Nanobody mutations against a YcfA family protein from Ligilactobacillus

The target is a YcfA family protein from Ligilactobacillus, and the binder is a nanobody.

Target sequence: MSEMTAKKLIDLLKKNGYNEVSIKGDHHKYKRETDGKTFVVPYTSLKSTIAPGTYKAICRQAGIAG

Starting nanobody sequence: EVQLVESGGGQVETGGSLRLSCQASGSWDSVYSVAWFRQRPGKEREFVATIFMRYGDATYGSSVKGRFTISRDNAKSTVYLQMNSLKPEDTAVYYCYALDHDDFSWGQGTQVTVSS

Predicted complex (target, then binder):
């Protein structure tokens, strides 16, 4: 899939227990309450395209099989 | 674009209850989630609760879980925050936040003050 949208990534994060806990500009911080894992997802809207490398890096940070 | 207006804030005693409303105008059908954030005096905005519009499922910040309930009425394009067992540390400006397909939006905030 050459098109990975912020919506697809956010749906995946939600399924894995992540909540959006801070927003600064286009930087959206996600946190999972069970273990406190946190990271930033860059997007301006749900239709934003996420580069495949960024997608894979976020999945690794989040502990999710991509 | 969705525009958001919060209401229902006010002063209440410790142990009391309030219900906040966040009414949207514009594109309701494209909204992915609506959340409440709050800003306590001298603090950064912090997450309170989120409702996801597809199935109506909700998540909560640890400091409010069990006391606050987020809900929605799609016919009125409105999200509610029912706040029970209020404590002085719940004193804050409460902001509603919508994440939709084309943008994300903040309301202007409504003040909640919980007195001892």
């Amino acid at each position: 899939m050459s098109e990975m949208t912020a919506k697809k990534l956010i749906d995946l994060l939600k399924k894995n227990g992540y909540n959006e806990v801070s927003i600064k500009g286009d930087h959206h911080k996600y946190k999972r309450e069970t273990d406190g894992k946190t990271f930033v997802v860059p997007y301006t809207s749900l239709k934003s395209t996420i580069a495949p490398g960024t997608y894979k890096a976020i999945c690794r940070q989040a502990g999710i099989a991509g | 674009e969705v525009q958001l207006v919060e209401s229902g804030g006010g002063q209440v005693e410790t142990g009391g209850s309030l219900r906040l409303s966040c009414q949207a105008s514009g594109s309701w059908d494209s909204v992915y989630s609506v959340a409440w954030f709050r800003q306590r005096p001298g603090k950064e905005r912090e997450f309170v609760a989120t409702i996801f519009m597809r199935y109506g499922d909700a998540t909560y910040g640890s400091s409010v879980k069990g006391r606050f309930t987020i809900s929605r009425d799609n016919a009125k394009s409105t999200v509610y925050l029912q706040m029970n067992s209020l404590k002085p540390e719940d004193t804050a400006v409460y902001y509603c936040y919508a994440l939709d397909h084309d943008d994300f939006s903040w309301g202007q905030g409504t003040q909640v003050t919980v007195s001892s």

The structures and the binding effects I describe all came out of a structure prediction model; none was measured in a laboratory. Residues are numbered sequentially along each chain.

1. The first design carried F52W, in CDR2 of the binder. In the parent, here the starting nanobody, F52 packed against K14 on a target helix. When F52W was introduced into the parent, predicted binding was much weakened, and the parent stayed as it was. The model could not settle on a placement for the variant, so there were no new contacts to read. Tryptophan is larger than phenylalanine, and the extra bulk may not have been accommodated in this setting.

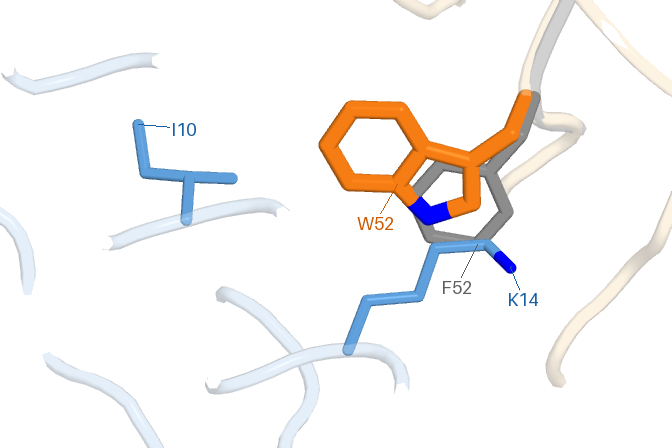
Close-up of F52W, laid onto the earlier design's pose, with the target's I10 and K14; the old side chain is gray, the new one orange and the target residues blue. These views use one predicted model apiece and draw its polar contacts as dashes; only those that persist from model to model count as bonds in the text.

2. Next came F104W, in CDR3. The parent's F104 packed on the target's I23 and H28, both in strands, and on T44 in a loop. Effect of F104W on predicted target engagement: strongly reduced relative to the parent, which was kept. Again no trustworthy arrangement emerged. Both side chains are aromatic, so lost aromaticity cannot be the reason; the larger ring system may have fitted poorly beside the other residues present.

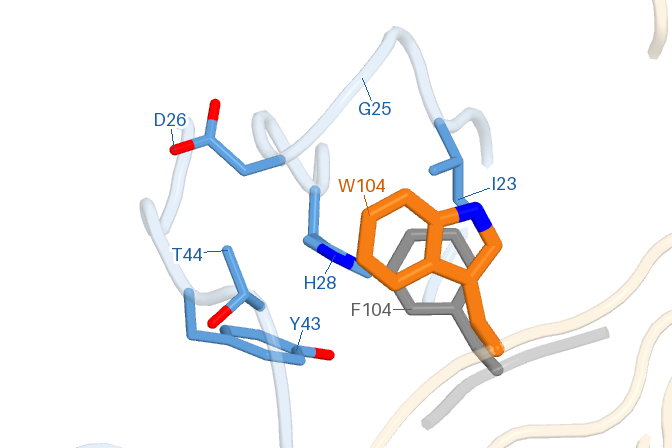
Close-up of F104W with the target's I23, G25, D26, H28, Y43 and T44.

3. The third design tested Y32F, in CDR1. The parent's Y32 packed on I10 and D11 of a target helix and on L46 of a target loop, and it also hydrogen-bonded to D11. Binding-wise, the Y32F variant was predicted to be severely impaired, so the mutation was dropped. The model gave no reliable interface for it. Phenylalanine keeps the ring but has no hydroxyl, so losing the hydrogen bond to D11 is a likely contributor.

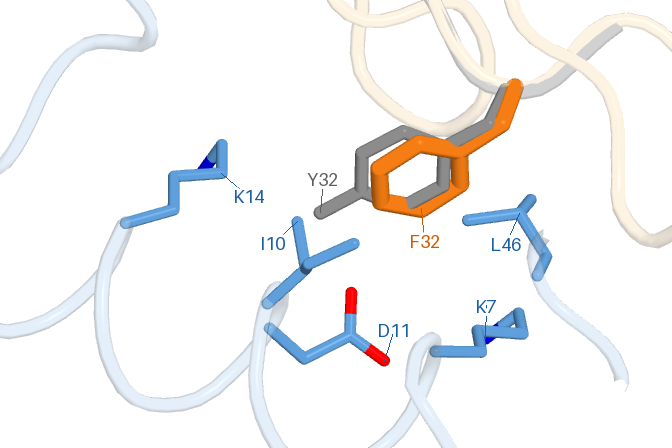
Close-up of Y32F, laid onto the earlier design's pose, with the target's K7, I10, D11, K14 and L46.

4. We then returned to position 104 with F104N. The parent's F104 still packed on the target's I23, H28 and T44. When F104N was introduced into the parent, predicted binding improved, and N104 was carried forward. The asparagine side chain hydrogen-bonded to the backbone of the target's T44. Elsewhere, the binder's L99 gained packing on Y43 and S45, while Y32 lost its packing on D11 and F47 its packing on N19. F37 exchanged V21 for S22. A polar side chain can plausibly use exposed backbone, but with gains and losses this mixed, the contacts do not fully explain the improvement.

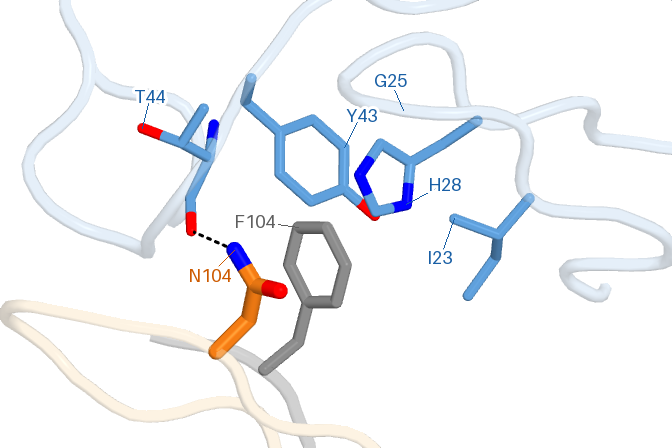
Close-up of F104N with the target's I23, G25, H28, Y43 and T44.

5. This design combined three mutations: F52W, H101M and N104W. In the parent, F52 packed on the target's K14. H101 packed on K47 and made backbone hydrogen bonds to S45, L46 and K47, and N104 bonded to the backbone of T44. Effect of the trio on predicted target engagement: improved relative to the parent, so all three were carried forward. W52 now packed on K14 and N19. M101 packed on K7, L46 and K47 and kept its backbone pairing with L46, and W104 packed on I23, H28, Y43 and T44. Larger nonpolar surface may have helped, but the three changes arrived together and none can take the credit. F52W and F104W had each failed alone in the starting nanobody, so their surroundings seem to matter.

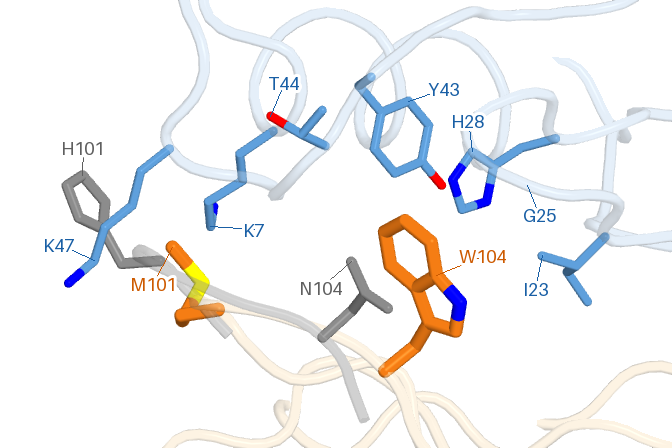
Close-up of H101M and N104W with the target's K7, I23, G25, H28, Y43, T44 and K47.

6. D102A came next, in CDR3. The parent's D102 formed a salt bridge with K47 in a target loop. Binding-wise, the D102A variant was predicted to be severely impaired, and D102 was retained. No dependable contacts could be assigned to the alanine. It carries no charge, so it cannot replace the attraction to the lysine, which probably accounts for much of the loss.

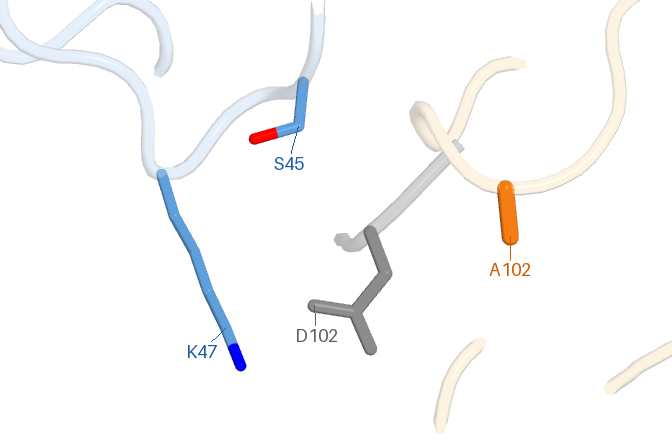
Close-up of D102A, laid onto the earlier design's pose, with the target's S45 and K47.

7. In CDR2, the design changed T59S. The parent's T59 packed on N19 in a target strand. When T59S was introduced into the parent, predicted binding improved, and S59 was carried forward. S59 hydrogen-bonded to N19, while the neighboring W52 no longer packed on that residue and kept only K14. Serine retains the hydroxyl without threonine's extra methyl, and the smaller side chain may have been better placed to make the polar contact.

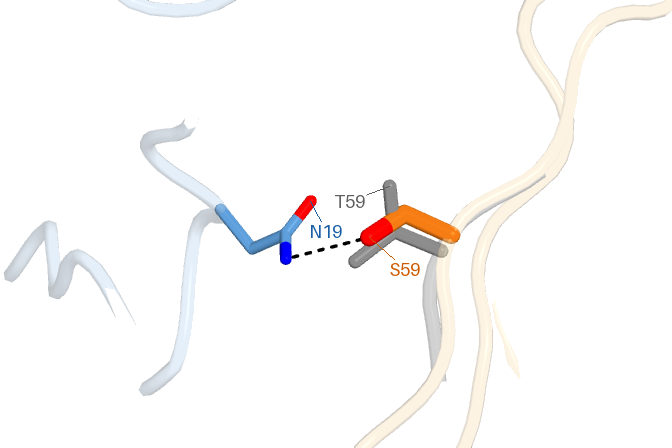
Close-up of T59S with the target's N19.

8. W104L tested a smaller nonpolar residue in CDR3. The parent's W104 packed on the target's I23, H28, Y43 and T44. Effect of W104L on predicted target engagement: reduced relative to the parent, so W104 stayed. L104 made only marginal contact with H28 and T44. M101 gained a backbone hydrogen bond with K47 and D102 packed on K47, but Y32 lost its packing on K7. Leucine is nonpolar too, so the likely shortfall is the tryptophan's broad aromatic surface.

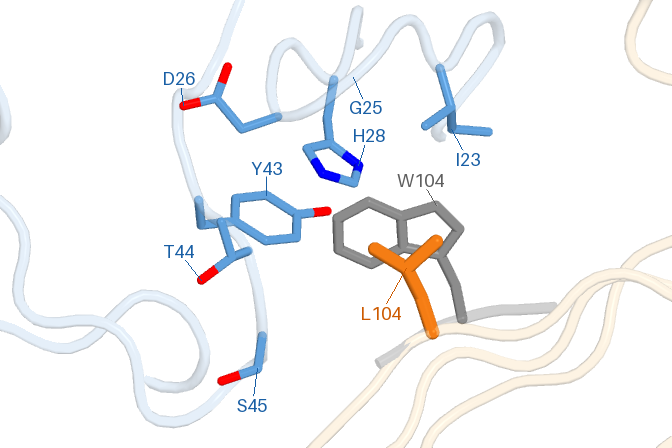
Close-up of W104L with the target's I23, G25, D26, H28, Y43, T44 and S45.

9. W104R put a long, positively charged side chain at the same position, where the parent's W104 packed on I23, H28, Y43 and T44. Binding-wise, the W104R variant was predicted to be impaired, and the parent was unchanged. R104 was far from idle: it hydrogen-bonded to H28 and to the backbone of G25 and T44, and it packed on H28 and T44. The binder's D100 and M101 also gained backbone hydrogen bonds in the loop from S45 to K47, though Y32 lost K7. These new polar contacts apparently did not make up for the lost packing on I23 and Y43.

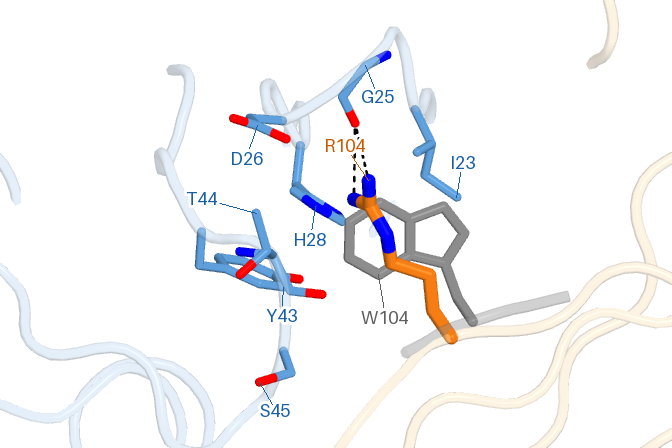
Close-up of W104R with the target's I23, G25, D26, H28, Y43, T44 and S45.

10. Y97F removed a single hydroxyl in CDR3. The parent's Y97 hydrogen-bonded to the target's E20 and packed on E20 and I23, all on a strand. When Y97F was introduced into the parent, predicted binding was greatly weakened, and Y97 was kept. The interface could not be modelled with any certainty. The ring was still there, so the missing hydrogen bond to E20 is the natural suspect.

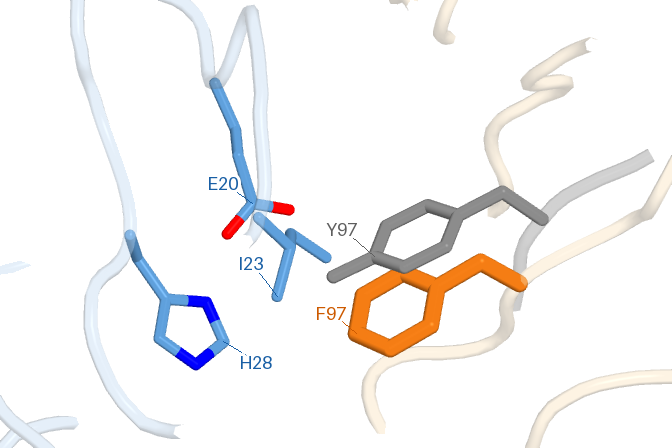
Close-up of Y97F with the target's E20, I23 and H28.

11. Another triple followed: W52Q, L99W and M101Y. In the parent, W52 packed on the target's K14 and L99 on L46. M101 packed on K7, L46 and K47, with a backbone pairing to L46. Effect of the trio on predicted target engagement: drastically reduced relative to the parent, and none was adopted. The model offered no firm placement. Three side chains changed size or polarity at once, so the blame cannot be divided among them.

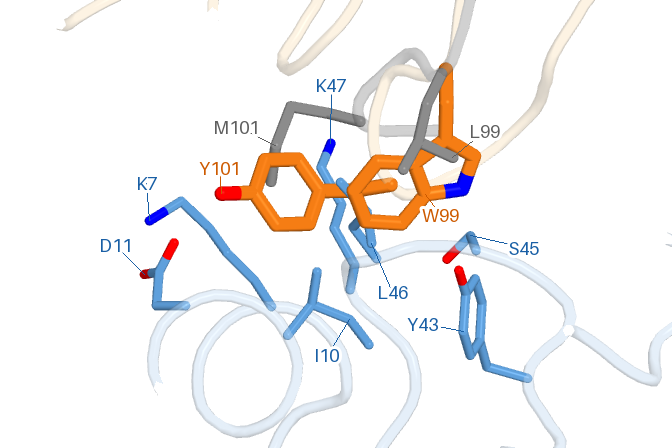
Close-up of L99W and M101Y, laid onto the earlier design's pose, with the target's K7, I10, D11, Y43, S45, L46 and K47.

12. This design joined W52F, Y97F and D102E. The parent's W52 packed on K14, Y97 bonded to E20 and packed on E20 and I23, and D102 held its salt bridge with K47. Binding-wise, the combined variant was predicted to be severely impaired, and the parent stood. No settled contacts were available. Y97F had caused a similar loss alone, so it may be enough to explain this one. That leaves W52F and D102E unjudged, even though glutamate keeps the negative charge.

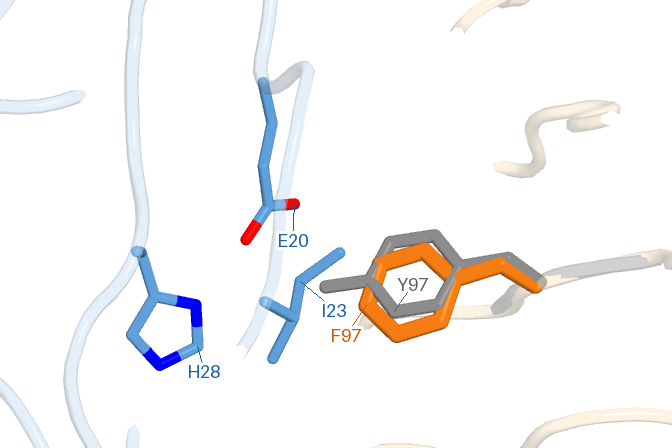
Close-up of Y97F, laid onto the earlier design's pose, with the target's E20, I23 and H28.

13. D100P changed a CDR3 residue whose side chain only grazed the target's L46. When D100P was introduced into the parent, predicted binding was greatly weakened, and D100 remained. The model lost its grip on the pose. So slight a contact does not explain so large an effect. Proline is unusually rigid, and it may have disturbed the shape of the loop.

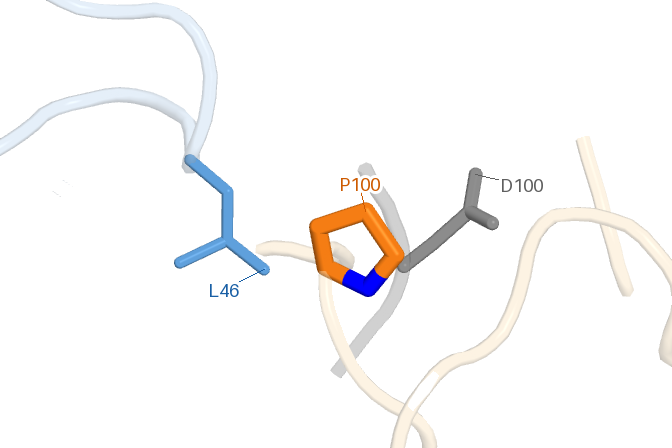
Close-up of D100P, laid onto the earlier design's pose, with the target's L46.

14. W52I, D100L and W104Q were made together. In the parent, W52 packed on K14, D100 grazed L46, and W104 packed on I23, H28, Y43 and T44. Effect of the trio on predicted target engagement: drastically reduced relative to the parent, which was retained. No interface could be assigned with assurance. Two aromatic side chains disappeared at once, which may have contributed, but the separate effects cannot be told apart.

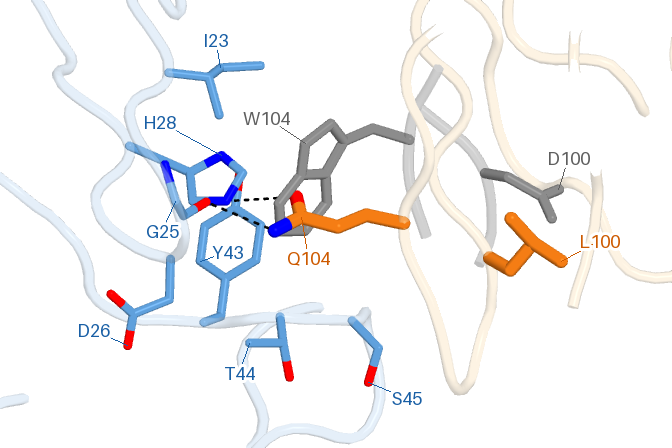
Close-up of D100L and W104Q with the target's I23, G25, D26, H28, Y43, T44 and S45.

15. Y32E returned to CDR1. The parent's Y32 packed on the target's K7, I10, D11 and L46 and hydrogen-bonded to D11. Binding-wise, the Y32E variant was predicted to be severely impaired, and Y32 stayed. Its position on the target was left unresolved. Glutamate loses the aromatic ring and places a negative charge where the tyrosine had met the acidic D11, so repulsion is a reasonable inference.

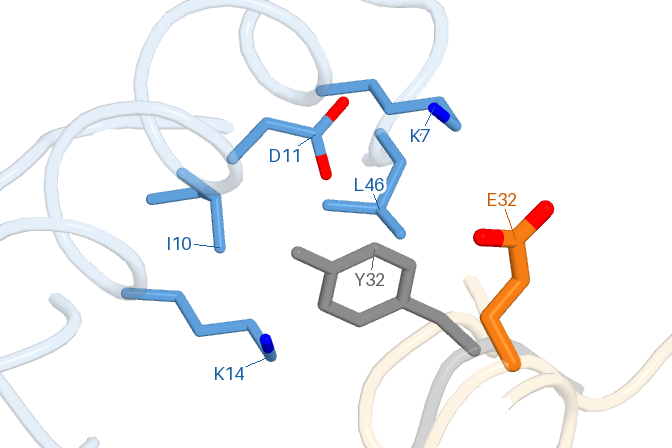
Close-up of Y32E, laid onto the earlier design's pose, with the target's K7, I10, D11, K14 and L46.

16. D102S tried a small polar residue where the parent's D102 formed its salt bridge with K47. When D102S was introduced into the parent, predicted binding was greatly weakened, and the aspartate was kept. No contacts could be read with confidence. Serine is polar but uncharged, so, as with alanine, the lost charge pairing is the likeliest reason.

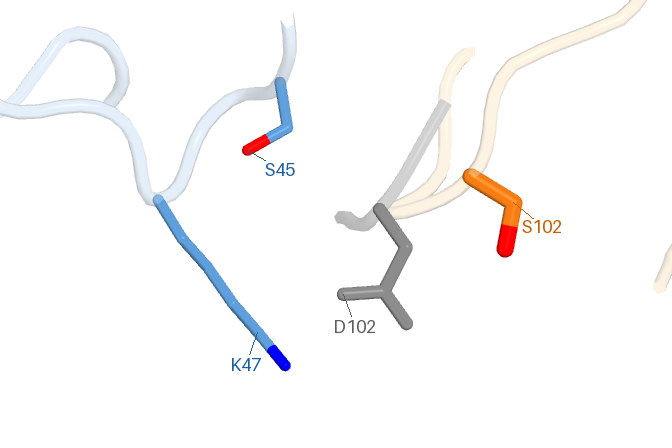
Close-up of D102S, laid onto the earlier design's pose, with the target's S45 and K47.

The best design was therefore the parent that came out of the T59S step. It differs from the starting nanobody by F52W, T59S, H101M and F104W, and it was predicted to bind far better.

Final nanobody sequence: EVQLVESGGGQVETGGSLRLSCQASGSWDSVYSVAWFRQRPGKEREFVATIWMRYGDASYGSSVKGRFTISRDNAKSTVYLQMNSLKPEDTAVYYCYALDMDDWSWGQGTQVTVSS

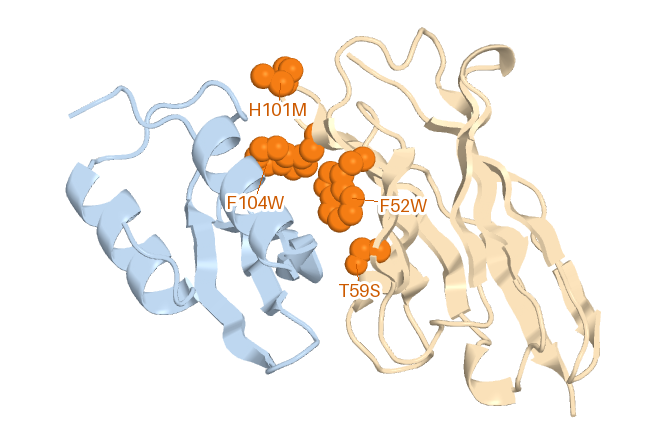
The whole final complex, with the target in pale blue, the binder in pale orange and the side chains that differ from the start as orange spheres.

What does this target want from a binder? The predictions favor a tyrosine at 32, with both its ring and its hydroxyl, facing the target's helix at I10 and D11; neither phenylalanine nor glutamate would do. They favor a tyrosine at 97 for E20 and I23, and again phenylalanine was not enough. At 102 they favor a negatively charged aspartate to pair with K47. Alanine and serine both failed there, while glutamate was never tested alone.

At 104, a broad aromatic tryptophan over I23, H28, Y43 and T44 was favored over leucine or arginine, but only in the later background, since it failed in the starting one. Tryptophan at 52, against K14, shows the same dependence on context, and methionine at 101 was only ever judged in company. At 59, a small hydroxyl side chain suits N19, with serine favored over threonine.

Some contacts in the final model were never varied: D57 with K14, E44 with K24, and F37, F47 and W106 packing along the strand from N19 to I23. They look worth keeping, but that is untested even by prediction. The things to avoid are proline at 100, an acid at 32, and any loss of charge at 102.